Designing a minibinder against an actinomycete universal stress protein

The chemical problem at this site is one of mixed character: charged and hydrogen-bonding groups lie among nonpolar side chains, spread over helices, a strand and several loops. A binder must cover the nonpolar surface while compensating any polar groups that it takes out of water. The target is a universal stress protein from Actinomycetes, and the binder is a helical minibinder of 86 residues. All structures, and all judgments of whether an edit helps, harms or preserves binding, are computed rather than measured.

Target sequence: MSTTAKPVLVGIDGSPTSFEAVRWAAREASHRSAPLRLVHADVSALGYVPDTLGTATPDSTNETAREFVSDWLRDAREIASAAAPELVVETVVRTGSARTVLLDESTTARLVVVGSRGLGSFSGVVLGSVAIALTHHGQCPVAVIREPDEGAEREDLPVVVGVDGSGPGELALRWAFDMASARSAELVAVHAWHDLVVGELWTRAQADETWESVRADEQRLLAEVLAGWREDYPDVTVHELVGYGKPARLLLDQANSARLVVVGARGRGGLAGLLLGSTSQTLLHHAPCPVVVAR

Starting binder sequence: GREELREEFDRVDYIQQVFYDALKRVFRDDPEALRELERVHALLADVERNLDAGDRFDPARAYRKLRIAAEKLARLYAEYERRKAQ

Co-folded model of the target and the binder:
């Protein structure tokens, strides 16, 4: 049992997106020289709460279910081995709901990787309940992997990161630079200056000269935020993009040509009180590439 | 209460999740069975939304839909087992 290196954790539920999550996580774990931990949450072993429905599950189904899960875990290990042959891979089945198990595992993981949808989701579901729970309440960064792209050509595309100058935004920058460096990818740092709810800055932005002055100030802010990161990651080519509007729209435009997008989650203090900002929610629902929520 | 209903939902949803691909494969040429599987998914989605509705949680409606989903799933599983035995 490795107790000195936090693993990259993957939730396995047999869905195509969970297998893509394994492939992605194995590459990430390999880049970080971290172990990979494959976790399946087994609800069938939940204890002695009476089944009030009486007909929900035949008593004989547990053995068959265990066989399917065993096949999933074998397939997941094969995918991980193909993606990163020298990787240390652990496989664990834990009793409990996927939500409960993966939230608990997030307290000791470097990164939790999950598919956007689970097995059995009908076509109207964009983001499954486990991914929602982890991105809102997880205790480490969470990567959400979407449907497998057949012959996807994203390996040549940049890492995109949203920059807003906040503490969670600083964590997003660290992850984005690490991921870009590890992948020899370029980085696009996106800063939105957006509608102020009310105030003199909004009315000043209506004038052409004031508009360009605000844009220049926001460009300078972005450059200042990035300066230390450029020094720490001289191998990463950084492209700065400053735009007017809501951060989510600008980031989605870039996500169409991105290898992955990194954003911070908004914090409210306290472990259980973390909320996910509207930018991250929009990206999780609409981005066509992996989304990493840093916290 | 809500906790007990959540636990039963988790159990039914887990069985649906684990058997989904197997049921689809066995019933690939049986449109009626596939429609029933889709109804199980829709019912479970409704129950989950209800459980997550905060003050708008309607336990009677959620419980009724969960029971219907569980009964449909049990029948699909029984037919699946019958076809495997052949």
């Amino acid at each position: 049992m490795s107790t000195t290196a936090k693993p990259v954790l993957v939730g396995i539920d047999g869905s195509p997106t969970s297998f893509e999550a394994v492939r992605w996580a194995a590459r990430e774990a390999s880049h970080r020289s971290a172990p990979l931990r494959l976790v399946h949450a087994d609800v069938s072993a939940l204890g002695y709460v009476p089944d009030t429905l009486g007909t929900a599950t035949p008593d004989s189904t547990n053995e068959t279910a265990r066989e399917f899960v065993s096949d999933w875990l074998r397939d997941a290990r094969e995918i991980a081995s193909a993606a990163a042959p020298e990787l240390v891979v652990e496989t664990v089945v834990r009793t409990g709901s996927a939500r409960t198990v993966l939230l608990d595992e997030s307290t000791t993981a470097r990164l939790v990787v999950v598919g956007s949808r689970g097995l059995g989701s009908f076509s109207g579901v964009v983001l499954g309940s486990v991914a929602i729970a982890l991105t809102h309440h997880g205790q480490c960064p969470v990567a959400v992997i979407r449907e497998p792209d057949e012959g996807a050509e994203r390996e040549d595309l940049p890492v995109v990161v949203g920059v807003d100058g906040s503490g969670p935004g600083e964590l997003a920058l660290r992850w984005a630079f690490d991921m870009a460096s590890a992948r020899s990818a370029e980085l696009v740092a996106v800063h939105a200056w957006h509608d102020l709810v009310v105030g003199e800055l909004w009315t000043r932005a209506q004038a052409d000269e004031t508009w360009e002055s605000v844009r220049a100030d926001e460009q300078r802010l972005l450059a200042e935020v990035l300066a230390g990161w450029r020094e720490d990651y001289p191998d990463v080519t950084v492209h700065e993009l400053v735009g007017y509007g809501k951060p989510a729209r600008l980031l989605l435009d870039q996500a169409n040509s991105a290898r992955l997008v990194v954003v911070g989650a908004r914090g409210r203090g306290g472990l259980a009180g973390l909320l996910l900002g509207s930018t991250s929610q929009t990206l999780l629902h609409h981005a066509p590439c992996p989304v990493v929520v840093a916290r | 209460g809500r906790e007990e209903l959540r636990e039963e939902f988790d159990r039914v949803d887990y069985i649906q999740q684990v058997f989904y691909d197997a049921l689809k494969r066995v019933f690939r040429d049986d449109p009626e069975a596939l429609r029933e599987l889709e109804r199980v998914h829709a019912l479970l989605a409704d129950v989950e939304r209800n459980l997550d509705a905060g003050d708008r949680f309607d336990p009677a409606r959620a419980y009724r839909k969960l029971r219907i989903a569980a009964e449909k799933l049990a029948r699909l599983y029984a037919e699946y087992e019958r076809r495997k035995a052949q």

Each step edits the best design so far and is compared with it. Residues belong to the binder unless identified as the target's.

1. Glutamate 7 to glutamine with glutamate 48 to lysine is predicted to weaken binding. Glu7, on helix 1, has no steady target contact, whereas Glu48, on helix 2, hydrogen-bonds to target Ser129. Lysine cannot accept a hydrogen bond as a carboxylate does, which may explain the loss, but the variant cannot be placed reliably on the target. The starting design is retained.

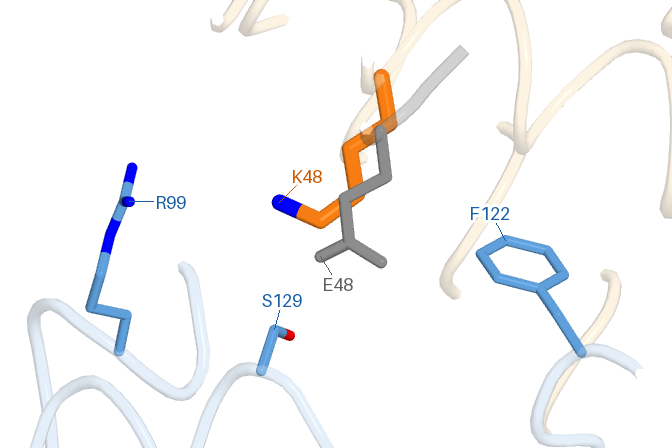
Glutamate 48 to lysine beside target Arg99, Phe122 and Ser129, with the old side chain gray, the new one orange and target residues blue. Only one of the repeated predictions is pictured each time, with dashes for its possible hydrogen bonds; a bond that most other predictions lack is treated as absent in the text.

2. For tyrosine 14 to histidine, glutamine 17 to lysine and alanine 42 to arginine, the prediction is greatly impaired binding. Tyr14, on helix 1, hydrogen-bonds to His40 and Asp42 of the target's strand and also rests against target Val43 and Ser44. Gln17 touches target Leu119, and Ala42, on helix 2, has no regular partner. No dependable complex emerges, and the edits are discarded. Position 14 has the most contact to lose, although this step cannot assign blame.

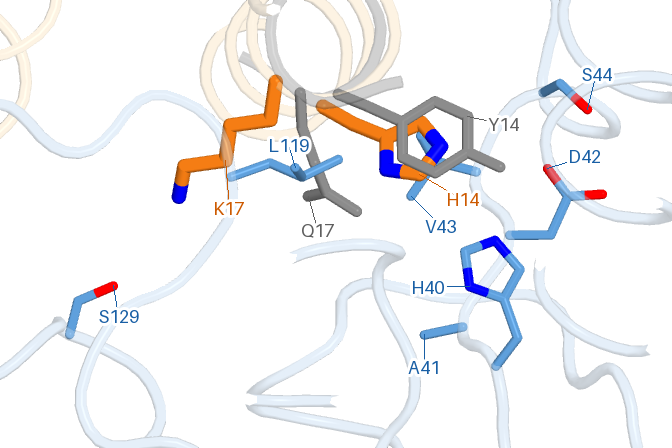
Tyrosine 14 to histidine and glutamine 17 to lysine, with target His40, Asp42 and Leu119.

3. Following tyrosine 14 to histidine and glutamine 17 to lysine alone, the binder is again expected to bind far more weakly. Its placement remains uncertain, and the pair is dropped. The loss therefore does not require Arg42. Histidine may be too short to reach the partners of the tyrosine, but its effect is not separated from that of the lysine.

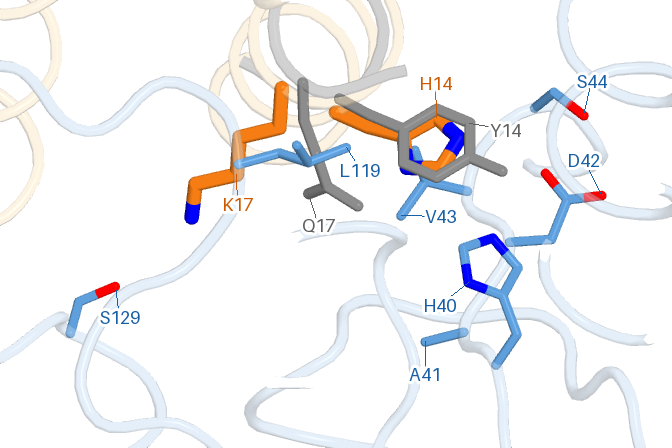
Tyrosine 14 to histidine and glutamine 17 to lysine, near target residues His40 to Ser44 and Leu119.

4. The variant with glutamine 16 to phenylalanine, glutamate 38 to aspartate and histidine 41 to glycine outperforms the best design so far in predicted binding. Phe16 keeps the glutamine's contact with target Gly120, while Gly41, on helix 2, largely gives up its own. Asp38 grazes target Phe122, where Glu38 had no steady contact. Elsewhere, Asp10 meets target Ser97 and Asp52 gains a salt bridge to target Arg99. Redistributing bulk beside the target loop may let the binder settle differently, although no single edit can be credited. All three are carried forward.

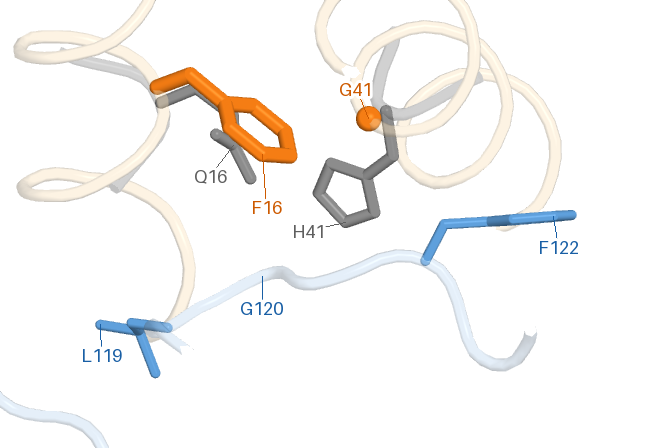
Histidine 41 to glycine and glutamine 16 to phenylalanine, with target Leu119, Gly120 and Phe122.

5. Modelled binding under phenylalanine 19 to tryptophan and tyrosine 20 to glutamine is severely impaired. Phe19, on helix 1, lies along a target helix at Thr61, Thr64, Ala65 and Phe68, and Tyr20 covers target Leu119 and Gly120. The larger indole may not fit, and glutamine offers less nonpolar surface than a ring, but no trustworthy structure is available to check either idea. Neither edit is kept.

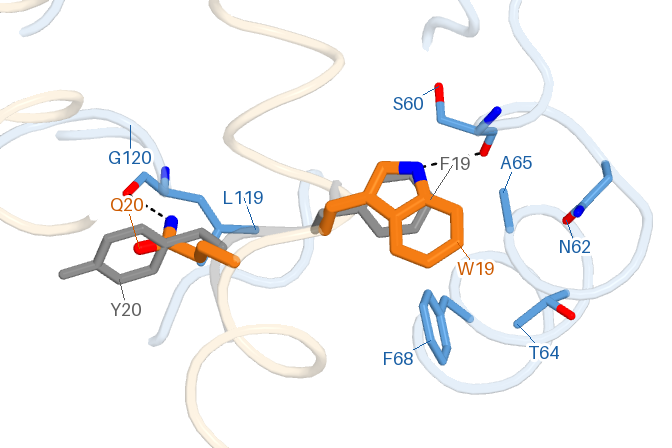
Phenylalanine 19 to tryptophan and tyrosine 20 to glutamine, with target Thr64, Ala65, Phe68, Leu119 and Gly120.

6. With the best design so far as the baseline, tyrosine 14 to glutamine with aspartate 21 to isoleucine sharply lowers predicted affinity. Asp21 only brushes target Leu119, whereas Tyr14 still hydrogen-bonds to the target's strand. The variant has no well-defined binding mode and is set aside. A different replacement of Tyr14 now accompanies a large loss, suggesting that this position needs both the ring and its hydroxyl.

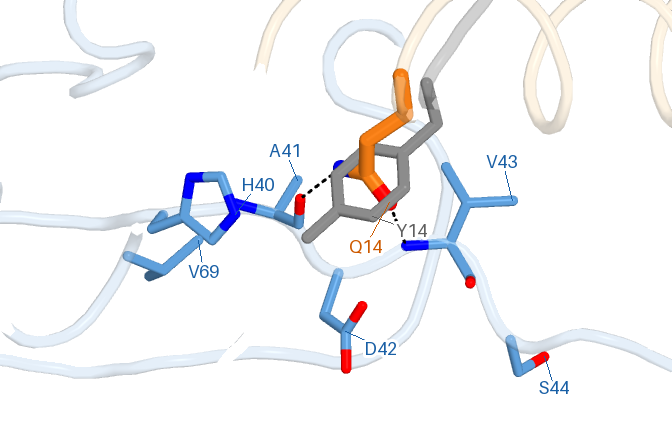
Tyrosine 14 to glutamine, with target His40, Asp42, Val43 and Ser44.

7. Arginine 11 to serine, glutamine 17 to glutamate and alanine 70 to serine together greatly weaken computed binding. Arg11 and Ala70 make only marginal contact. Ser11 hydrogen-bonds to the backbone of target Tyr48 and touches target Pro50, and Ser70, on helix 3, hydrogen-bonds to target Thr52. However, Glu17 brings a negative charge close to target Asp13, where neutral Gln17 rested, and contacts with target Ser97 and Phe122 are lost elsewhere. Repulsion plausibly outweighs the new hydrogen bonds. The edits are rejected.

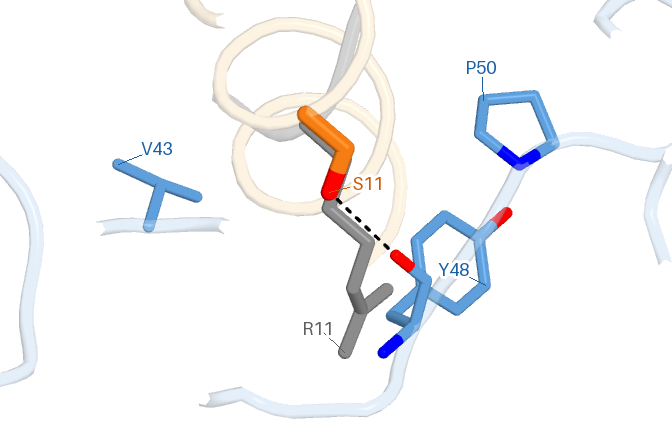
Arginine 11 to serine, with target Val43, Tyr48 and Pro50.

8. Modelling valine 18 to threonine with aspartate 21 to arginine gives impaired binding. Thr18 sits against target Ala65, Phe68 and Trp72 as valine does, but probably pays for putting a hydroxyl in this nonpolar patch. Arg21 leans more fully on target Leu119 than aspartate and hydrogen-bonds to the backbone of target Gly14, while Ala42 loses its packing against target Phe122. Both edits are dropped.

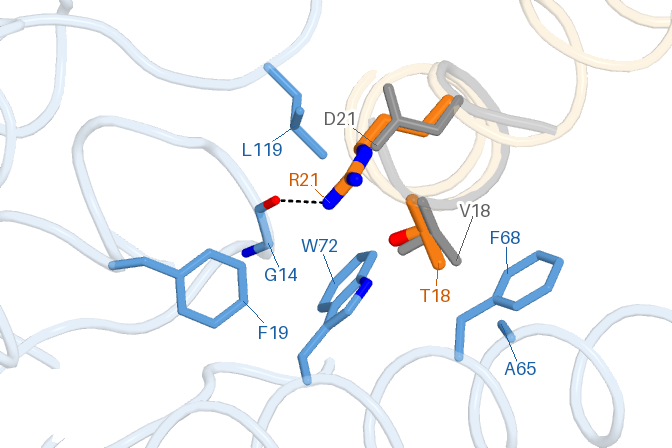
Valine 18 to threonine and aspartate 21 to arginine, with target Gly14, Ala65, Phe68, Trp72 and Leu119.

9. After glutamine 17 to methionine, glutamate 48 to tryptophan and tyrosine 80 to phenylalanine, the binder is predicted to bind more weakly. Glu48 by now forms a salt bridge with target Arg99 as well as its hydrogen bond to target Ser129. Trp48 exchanges both for packing against target Ser129 and Ile132, and the Asp52 salt bridge also disappears. Met17 stays beside target Asp13 and adds target Leu119, while Phe80, on helix 3, loses a faint contact with target Phe68. The forfeited polar interactions are a likely cost, and the variant is not retained.

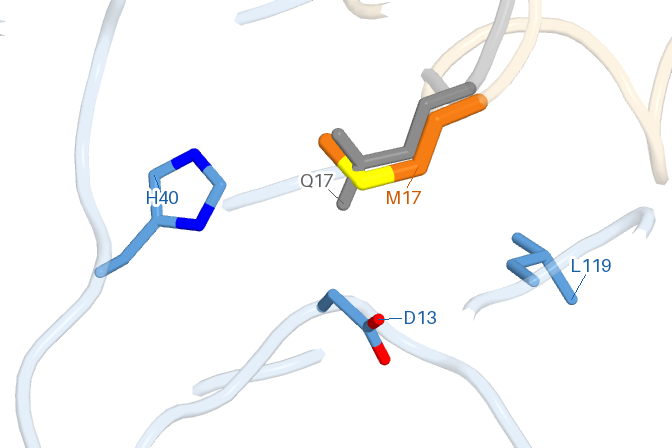
Glutamine 17 to methionine, with target Asp13, His40 and Leu119.

10. The variant with arginine 6 to tryptophan and aspartate 52 to methionine surpasses the best design so far in computed binding. Arg6, on helix 1, holds a positive charge near target Arg99; Trp6 instead lies against that residue and target Ser129. Met52, on helix 2, gives up the salt bridge to target Arg99 and nestles against target Ser129 and Ile132, while Asp10 takes over the bridge. Phe16 also shifts from target Gly120 to target Leu119 and Phe122. The pair appears to relieve repulsion and add nonpolar contact while keeping the target's arginine paired. Both edits are carried forward.

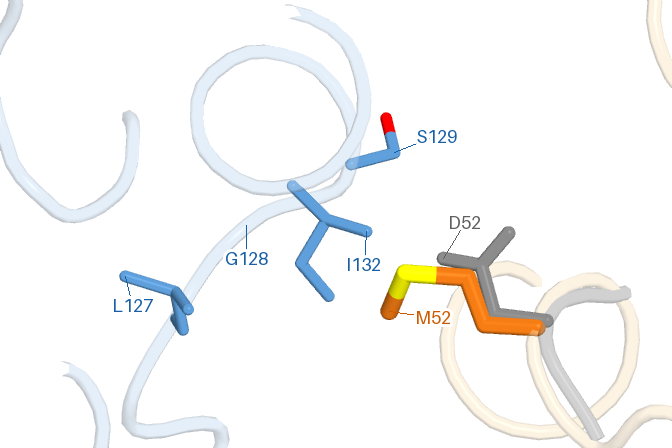
Aspartate 52 to methionine, with the old binder laid onto the new pose beside target Leu127, Gly128, Ser129 and Ile132.

11. Predicted binding under phenylalanine 9 to tryptophan and alanine 42 to arginine is essentially preserved. Phe9 has no lasting contact, and Trp9 only just reaches target Arg99. Arg42 rests more fully on target Phe122 than alanine does. These additions seem too peripheral to matter, and neither is adopted.

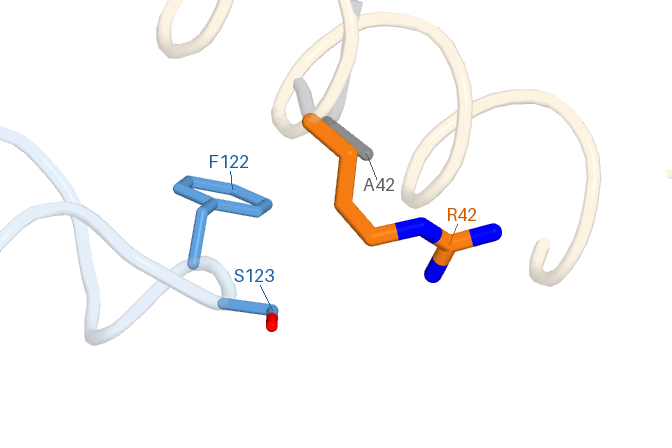
Alanine 42 to arginine, with target Phe122 and Ser123.

12. Relative to the best design so far, aspartate 10 to tyrosine with arginine 49 to aspartate greatly lowers expected affinity. Tyr10 touches target Ser97 and Arg99 but cannot form the salt bridge, and Trp6 loses its hold on that arginine. Asp49, on helix 2, abandons slight contacts with target Ser123 and Val125. Leaving target Arg99 without the Asp10 carboxylate is the likelier cause, although the charge reversal at position 49 may contribute. The edits are discarded.

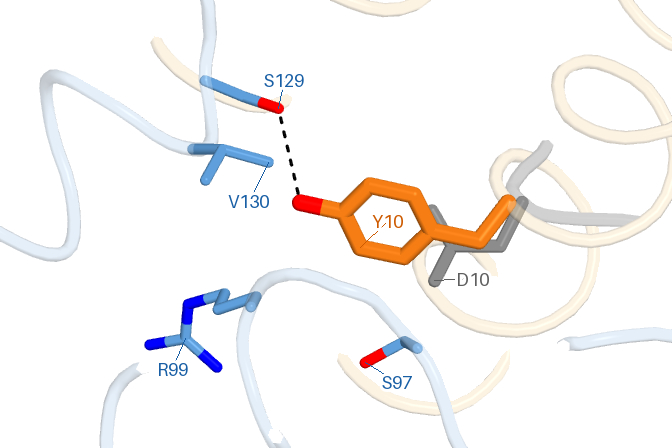
Aspartate 10 to tyrosine, with target Ser97, Arg99, Ser129 and Val130.

13. Glutamate 8 to glutamine, arginine 11 to lysine and phenylalanine 16 to tyrosine together weaken modelled binding. Gln8 loses a faint contact with target Thr52, and position 11 moves from target Tyr48 and Pro50 to target Leu46 and Val49. Tyr16 merely skims target Leu119 and Gly120, whereas Phe16 sits against target Leu119 and Phe122. The added hydroxyl may suit this nonpolar stretch of loop poorly. None of these conservative edits is kept.

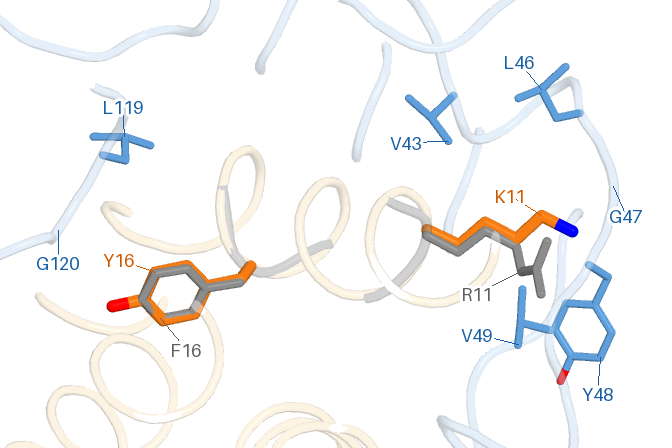
Arginine 11 to lysine and phenylalanine 16 to tyrosine, with target Leu46, Tyr48, Val49, Leu119 and Gly120.

14. For valine 18 to isoleucine, alanine 45 to aspartate and arginine 49 to leucine, the prediction is nearly unaltered binding. Ile18 keeps target Ala65, Phe68 and Trp72 as partners, consistent with a preference for nonpolar side chains there. Asp45 turns the alanine's light touch into hydrogen bonds with target Ser123 and the backbone of target Phe122. Leu49 has no steady partner, and Phe19 loses target Ala65. Gains and losses may cancel, and the edits are not adopted.

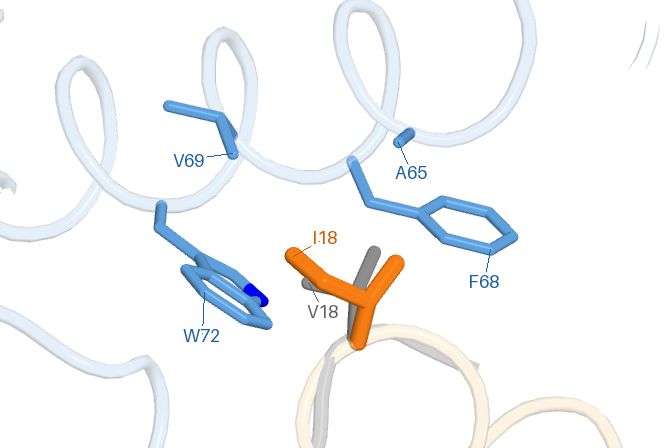
Valine 18 to isoleucine, with target Ala65, Phe68, Val69 and Trp72.

15. Following arginine 11 to glutamine and arginine 49 to tyrosine, the binder is expected to bind about as strongly as before. Gln11 trades target Tyr48 and Pro50 for target Val43, Tyr49 firms up a marginal contact with target Val125, and Ile15 loses target Leu53. Neither arginine appears essential, but the best design so far stands.

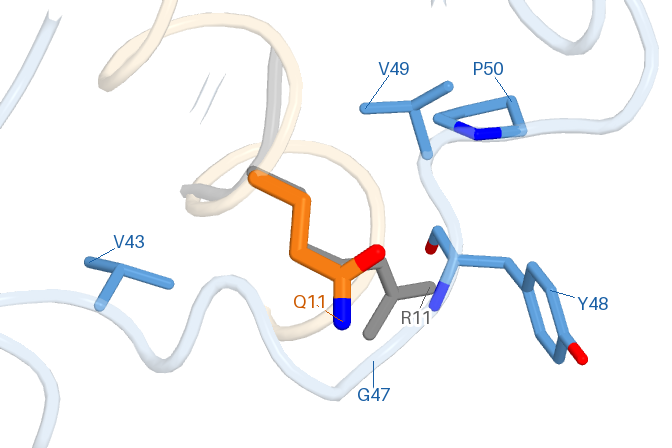
Arginine 11 to glutamine, with target Val43, Tyr48 and Pro50.

16. The variant with glutamine 17 to lysine and arginine 49 to glutamine outperforms the best design so far in modelled binding. Where Gln17 simply rests on target Asp13, Lys17 forms a salt bridge with it and also lies along target Leu119. Gln49 replaces glancing contacts with packing against target Val125 and a hydrogen bond to the backbone of target Leu127. Either edit may supply the gain, which comes despite Leu73 losing target Leu53, and both are kept. The result points to His14 as the liability in steps 2 and 3, although the surrounding design has since changed.

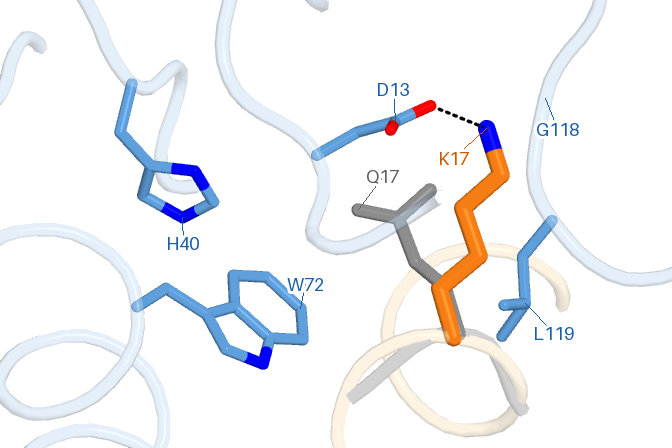
Glutamine 17 to lysine, with target Asp13, His40, Trp72, Gly118 and Leu119.

The design from step 16 is the best overall, combining the edits of steps 4, 10 and 16. It is predicted to bind far better than the starting design, and its interface is modelled with confidence.

Final binder sequence: GREELWEEFDRVDYIFKVFYDALKRVFRDDPEALRELDRVGALLADVEQNLMAGDRFDPARAYRKLRIAAEKLARLYAEYERRKAQ

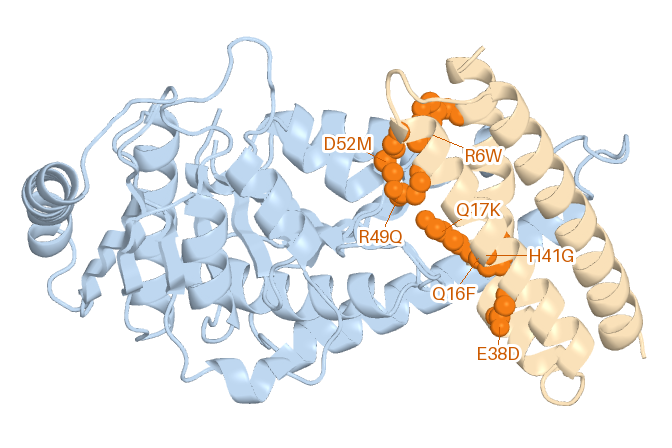
The whole final complex, with the target pale blue, the binder pale orange and side chains that differ from the start as orange spheres.

The predictions favor an interface carried mainly by helix 1. They favor tyrosine at position 14 to hydrogen-bond with target His40 and Asp42, valine or isoleucine at 18 against target Ala65, Phe68 and Trp72, and phenylalanine at 19 along the same target helix. Phe16 and Tyr20 cover target Phe122 and Leu119, respectively. Around this core they favor complementary charges: Lys17 for target Asp13 and Asp10 for target Arg99, with Trp6 alongside. On helix 2 they favor a carboxylate at 48 for target Ser129, a nonpolar methionine at 52 for target Ile132 and glutamine at 49 for the target's loop backbone. Positions 9, 42 and 45 appear more permissive.

The predictions disfavor replacing Tyr14, removing the acids at 10 or 48, adding hydroxyls at 16 or 18, enlarging Phe19 while removing the ring at 20, and placing like charges beside target Asp13 or Arg99. Extra hydrogen bonds alone do not ensure better predicted binding. Because every step combines edits, each preference at a single position remains an inference.